Interviewer: The target is a flavodoxin-like domain-containing protein from a Candidatus Diapherotrites archaeon.

Target sequence: MKKVLIAYYSFGETKSVADRINKILEKEMSSQIFLIEDKKNYSIKDQFKKEKELELKNPVPSMKEIDYLFIGSPIVSFSSAPIVNVFLKNLNQKELSNKKIFLFATGIGLPGNTIKKMRGILSMNGIDVEKDRVFSSIFRFDEKKLKEVDEFIKETIKK

Starting minibinder: MTFRDQTEMIIAYFELTQPGVSSPESIARAYVREEARLSGPDPDILRRLYDGVLAMAREILAERQ

Structure prediction before any mutation:
Amino acid sequence: MKKVLIAYYSFGETKSVADRINKILEKEMSSQIFLIEDKKNYSIKDQFKKEKELELKNPVPSMKEIDYLFIGSPIVSFSSAPIVNVFLKNLNQKELSNKKIFLFATGIGLPGNTIKKMRGILSMNGIDVEKDRVFSSIFRFDEKKLKEVDEFIKETIKK
Amino acid sequence: MTFRDQTEMIIAYFELTQPGVSSPESIARAYVREEARLSGPDPDILRRLYDGVLAMAREILAERQ
């Protein structure tokens, strides 16, 4: 049985996407969620000011037993959330060399530099990303938008 | 995260990085310019974002008076 870890920082819509991915994959796989959280619970504004000082509330879990890793971030100030960047920098390259890694981002506008930033951090550590997807809506996510998640999963993991 | 929350962060971003960008109009222009630069131009989406950010920034900044 394949094992999946879904790691994300929550802004509501990122949680909705992560929950949908989990719901789809738990039908066939061992699926788990890891919440990326700042140890001091800084606001997103303060995270940007204090990015070099940020620490994860919970340490990055061991990746040895997983097959798939999904990493999600909201789009904030044209980029990924700083605490997500800290998570990415703390990933153990040796544990991930043979794993499939996927990125997703959520926002109300255009993707900005978000995916490029996340891929760049991983690339500096020799970690390849299999696929990524941005889910953006000026309006609240509805079932039609969430069905894009179903298609993303179908195209990236299945058959 | 609401559109108001997003606009608050856009305002804070320019307060920190470009202090002269402080009026609702200049904030909306700067936001759309940066989005176009980073994500490529999509005139219809950028126009909708401009109008939305402008209206919301006017509300937020007026409340600070």

Designer: All structures and binding effects here are computed estimates, untested by experiment.

Interviewer: The first step is E35Y, in the binder's second helix. Would it bind better or worse?

Designer: The starting design has no reliable pose, so E35 has no known partner. The prediction is worse. Trading a charge for an aromatic ring leaves the placement uncertain, and we keep the start as the working design.

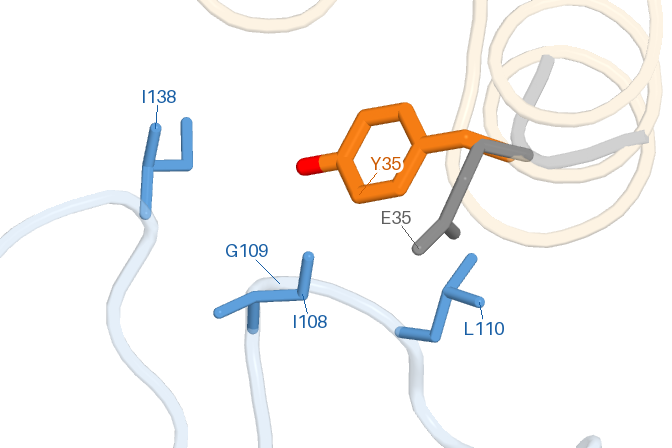
E35Y near target I108, G109, L110 and I138, with the old binder overlaid on the new pose, the old side chain gray, the new one orange and target residues blue. Only one of the repeated predictions is pictured each time, with dashes for its possible hydrogen bonds; the text goes by what most predictions agree on, which may be fewer bonds.

Interviewer: Can I order F14M, in the first helix, without worrying about losing binding?

Designer: F14's contacts are unknown too. No, predicted binding drops. Methionine is more flexible than phenylalanine, but without a settled pose I can't blame that.

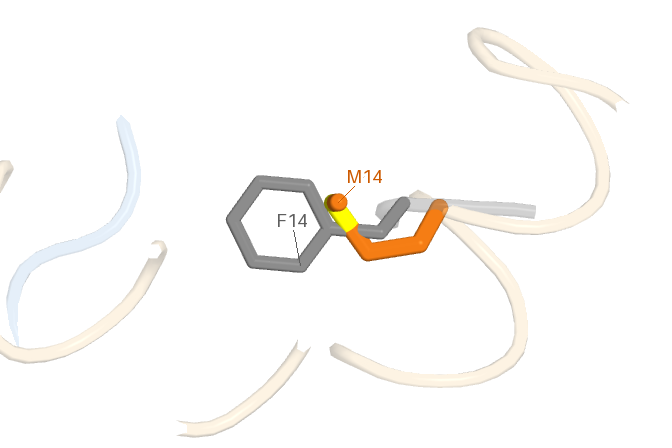
F14M, with no target residue close enough to draw.

Interviewer: Would L38F, in the second helix, likely compromise the hold on the target?

Designer: I can't assign the leucine a partner. Yes, the modelled hold weakens. The bulkier hydrophobic side chain brings no dependable docking.

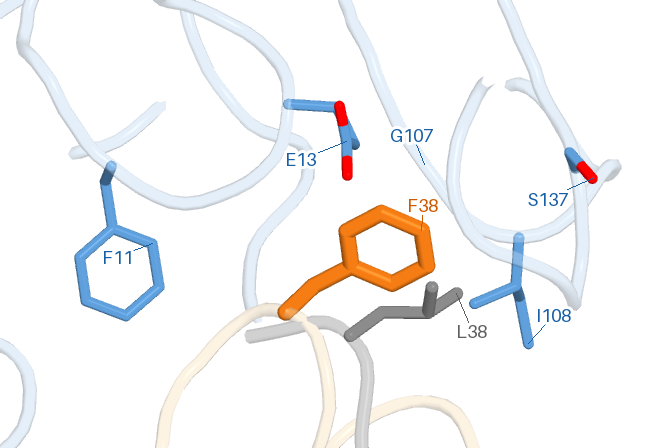
L38F near target F11, E13 and I108.

Interviewer: Any binding benefit from combining M9Q in the first helix with E35H and S39E in the second?

Designer: None of the original three has established contacts. No benefit; the set is a predicted liability. The pose stays unresolved, and their effects can't be separated.

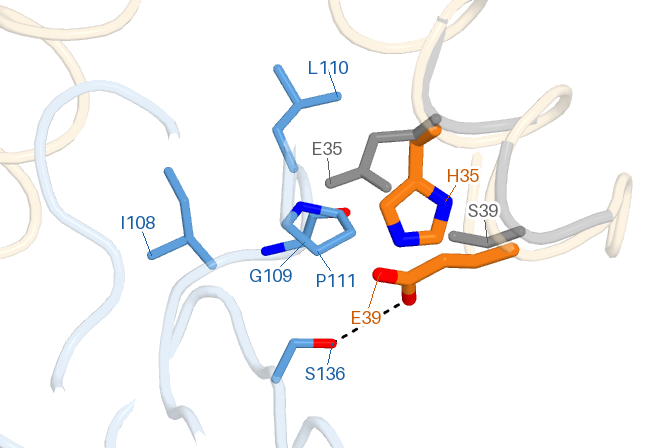
S39E and E35H near target I108, G109, L110 and P111.

Interviewer: Rate M1L at the binder's tip, with E34N and L38E in the second helix: helps, hurts, or neutral?

Designer: What those residues touch is uncertain. Together the changes hurt, by prediction. They remove one negative charge and add another, with no trustworthy interface to explain the loss.

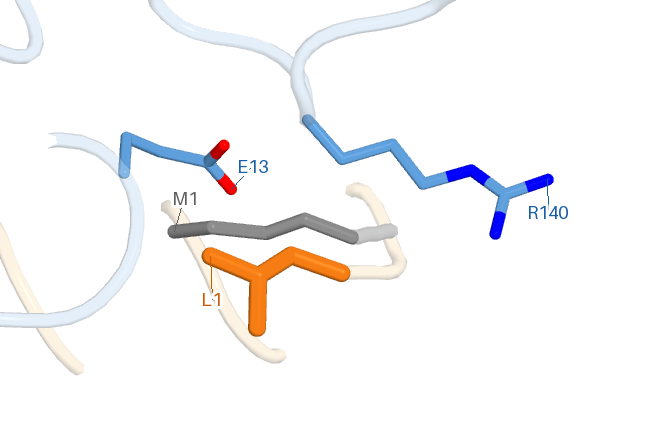
M1L near target E13 and R140.

Interviewer: Better or worse after E35K?

Designer: We're again replacing a glutamate with no known partner. Worse, the prediction says. Reversing the charge doesn't settle the binder anywhere.

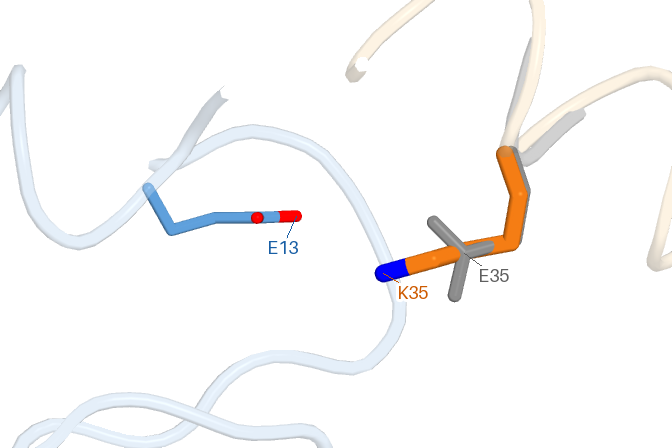
E35K near target E13.

Interviewer: Could I safely order Y31V, in the second helix?

Designer: The tyrosine can't be placed against the target. No, binding likely drops. Valine is smaller and less suited to helices, though no contacts support either explanation.

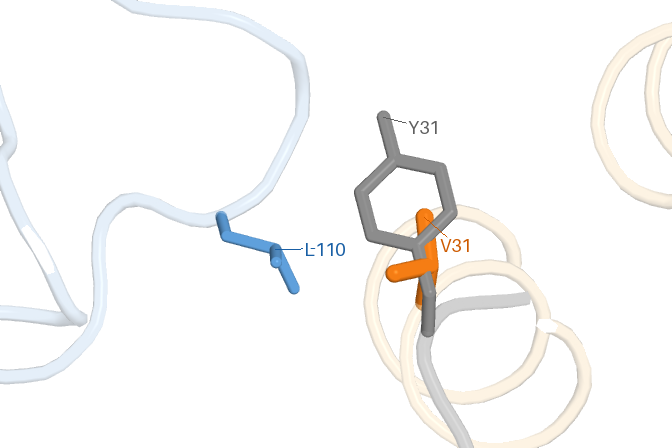
Y31V near target L110.

Interviewer: Would L38W compromise the hold?

Designer: That replaces the same unplaced leucine. Yes, it likely would. The docking remains doubtful, and neither aromatic tried here improves on leucine.

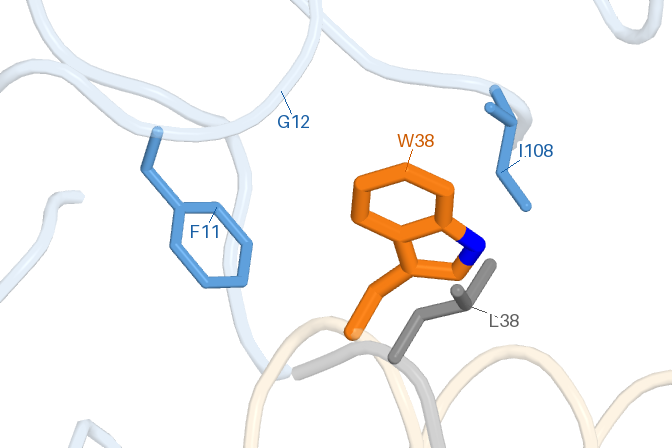
L38W near target F11, G12 and I108.

Interviewer: Any benefit from E35R?

Designer: Starting from that same glutamate, none: I expect weaker binding. Arginine, like lysine and tyrosine, gives no credible pose, so the preference for glutamate goes unexplained.

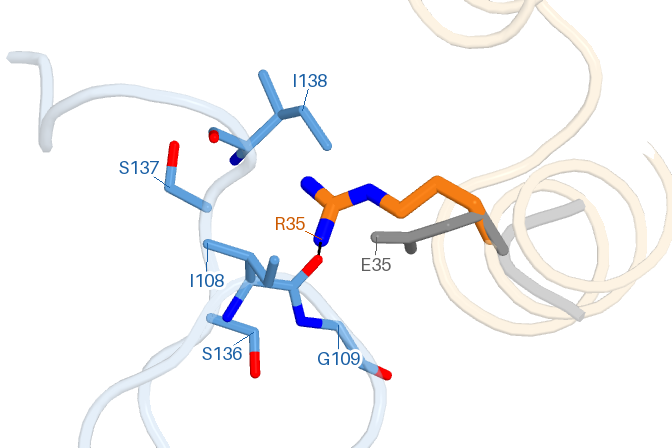
E35R near target I108, G109 and I138.

Interviewer: How do you rate E34K and S39P in the second helix, plus I45Y in the third?

Designer: All three start without defined contacts. The combination is predicted to hurt. Proline can disrupt a helix, but the pose is unclear and I can't single it out.

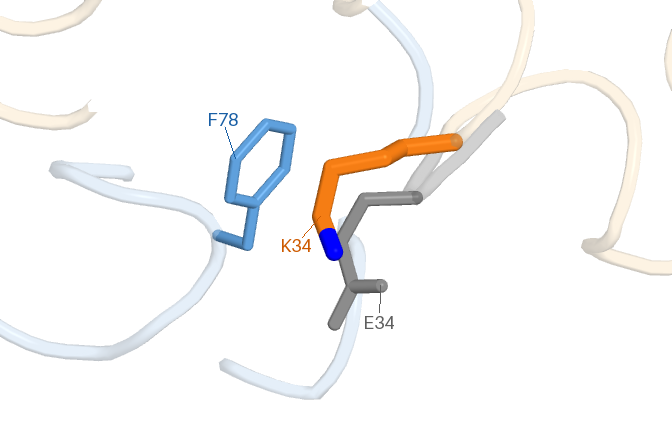
E34K near target F78.

Interviewer: And I45Y alone, better or worse?

Designer: The isoleucine has no identifiable partner. Worse, in the model. So tyrosine is unfavorable by itself, though no reliable contacts show why.

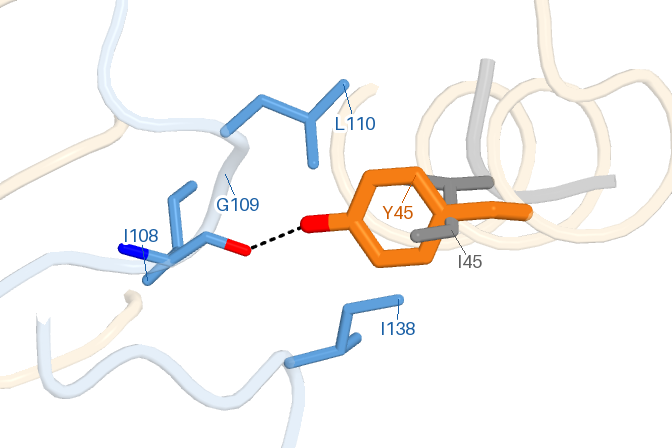
I45Y near target I108, G109, L110 and I138.

Interviewer: Can I order I45E without losing binding?

Designer: It replaces the same isoleucine. Yes, predicted binding holds about steady. With neither version convincingly docked, that says little about tolerance for charge. The start remains the working design.

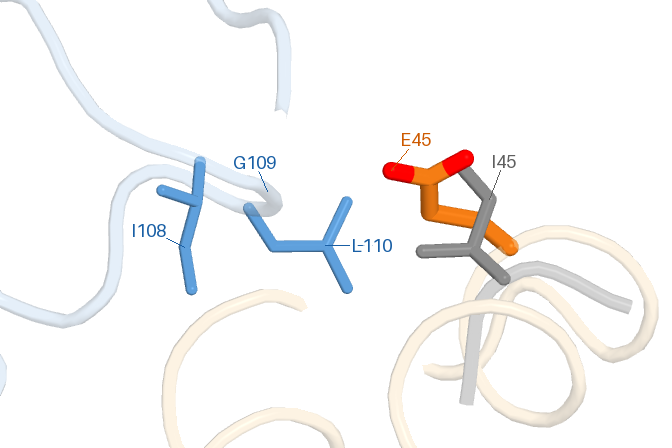
I45E near target I108, G109 and L110.

Interviewer: Would Q6F, in the first helix, compromise the hold?

Designer: The glutamine has no assignable contacts. Unlikely; the predicted hold becomes far tighter. The binder now takes a defined pose, with F6 against target I108. A hydrophobic ring probably covers that nonpolar loop residue better than a polar amide can, anchoring the helix. This becomes the working design.

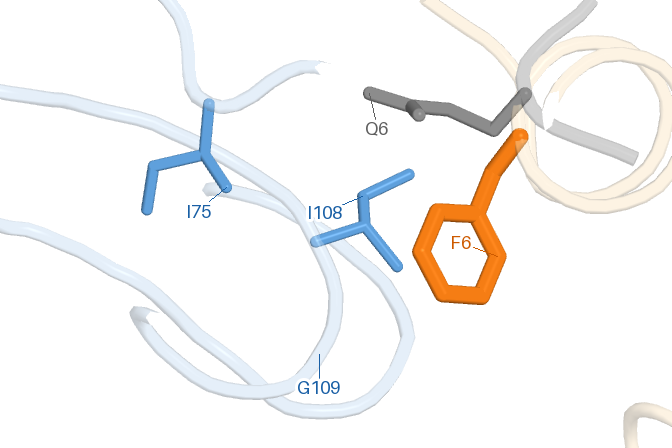
Q6F near target I75, I108 and G109.

Interviewer: Any benefit from M9L together with the loop changes S22T and S23T?

Designer: Binder M9 rests against target F11 and I44, while neither serine makes lasting contact. Yes, a large predicted benefit. L9 keeps I44, exchanges F11 for target K45, and forms a backbone hydrogen bond with target S77. Binder L16 also gains contact with target K49, although binder E35 loses its hydrogen bond to the target's G112 backbone.

Interviewer: Which change is responsible?

Designer: None is isolated. Branched leucine may seat the first helix more snugly against the target helix, where lysine's carbon chain also offers nonpolar surface. The threonines stay off the interface but could influence the binder's shape. All three carry forward.

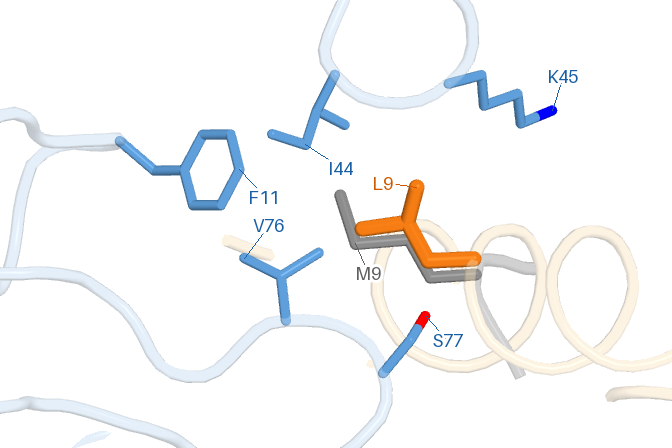
M9L near target F11, I44, K45, V76 and S77.

Interviewer: Rate F6K and L9M, with Q65A at the binder's tail.

Designer: Binder F6 now lies against target I108 and G109, L9 has the contacts just described, and Q65 has no steady partner. The set hurts badly in the prediction. K6 still touches I108 and hydrogen-bonds to its backbone, but gives up G109. M9 contacts target F11, I44 and V76, losing K45 and the S77 bond. Binder I10 leaves target F78, and binder R48 leaves target I138.

Interviewer: Is there any compensation?

Designer: Binder R64 no longer sits near the like-charged target K45, but neither that relief nor the new hydrogen bond is enough. Lost hydrophobic packing is a plausible cause, though I can't apportion it among the changes. The working design stays.

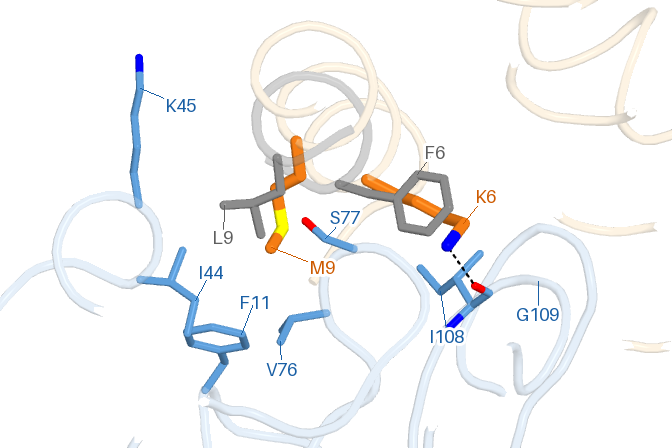
L9M and F6K near target F11, I44, V76, I108 and G109.

Interviewer: Would the binder bind better or worse after F14Y?

Designer: Binder F14 sits against target F78. Worse, according to the prediction. Y14 only grazes that ring, and the contacts of binder I10 with F78 and binder R48 with target I138 disappear again. The added hydroxyl may fit poorly in this nonpolar cluster and shift the binder. We keep phenylalanine.

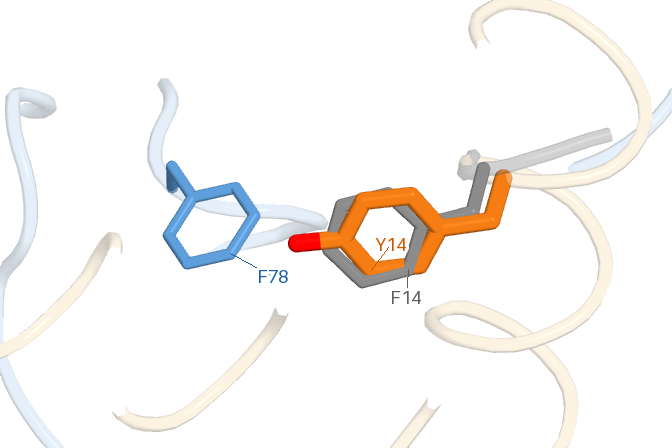
F14Y near target F78.

Interviewer: Which design comes out best overall?

Designer: The one carrying Q6F, M9L, S22T and S23T. It has a confidently modelled interface and is predicted to bind far better than the start.

Its sequence is: MTFRDFTELIIAYFELTQPGVTTPESIARAYVREEARLSGPDPDILRRLYDGVLAMAREILAERQ

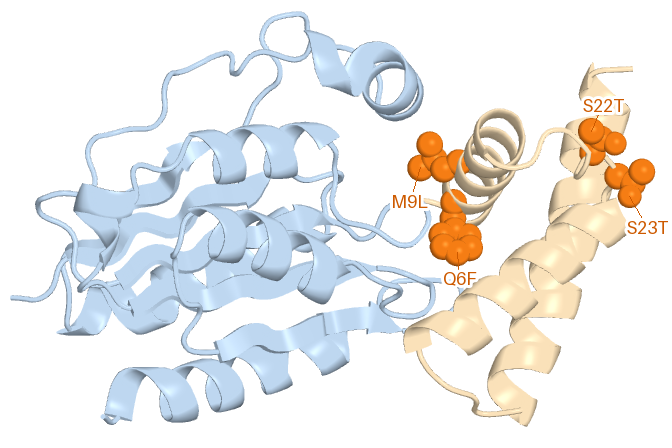
The final complex, with the target pale blue, the binder pale orange and side chains that differ from the start as orange spheres.

Interviewer: What does this target want from a binder?

Designer: The predictions favor broad hydrophobic coverage of its loops. Target I108 is covered by binder M1, F3 and F6, and the ring at position 6 has the clearest individual support. Target F78 is surrounded by binder I10, Y13, F14, Y31, E34, E35 and L38. Binder I45 and L49 supply aliphatic side chains against target L110 and I138, with R48 alongside I138 and F139.

On the target helix, the favored arrangement puts binder L9 against I44 and K45, binder A12 against K45, and binder L16 against K49. Hydrogen bonds involving backbone link binder M1, L9 and S39 to target E13, S77 and G112, respectively.

The predictions argue against polar side chains at binder position 6, tyrosine or methionine at 14, and combinations that loosen the packing around target F78 and I138. Binder R64 near target K45 is a possible repulsion, never examined alone. Changes at 31, 35, 38 and 45 were tried only without a reliable pose, so they are weak guides to what this interface tolerates.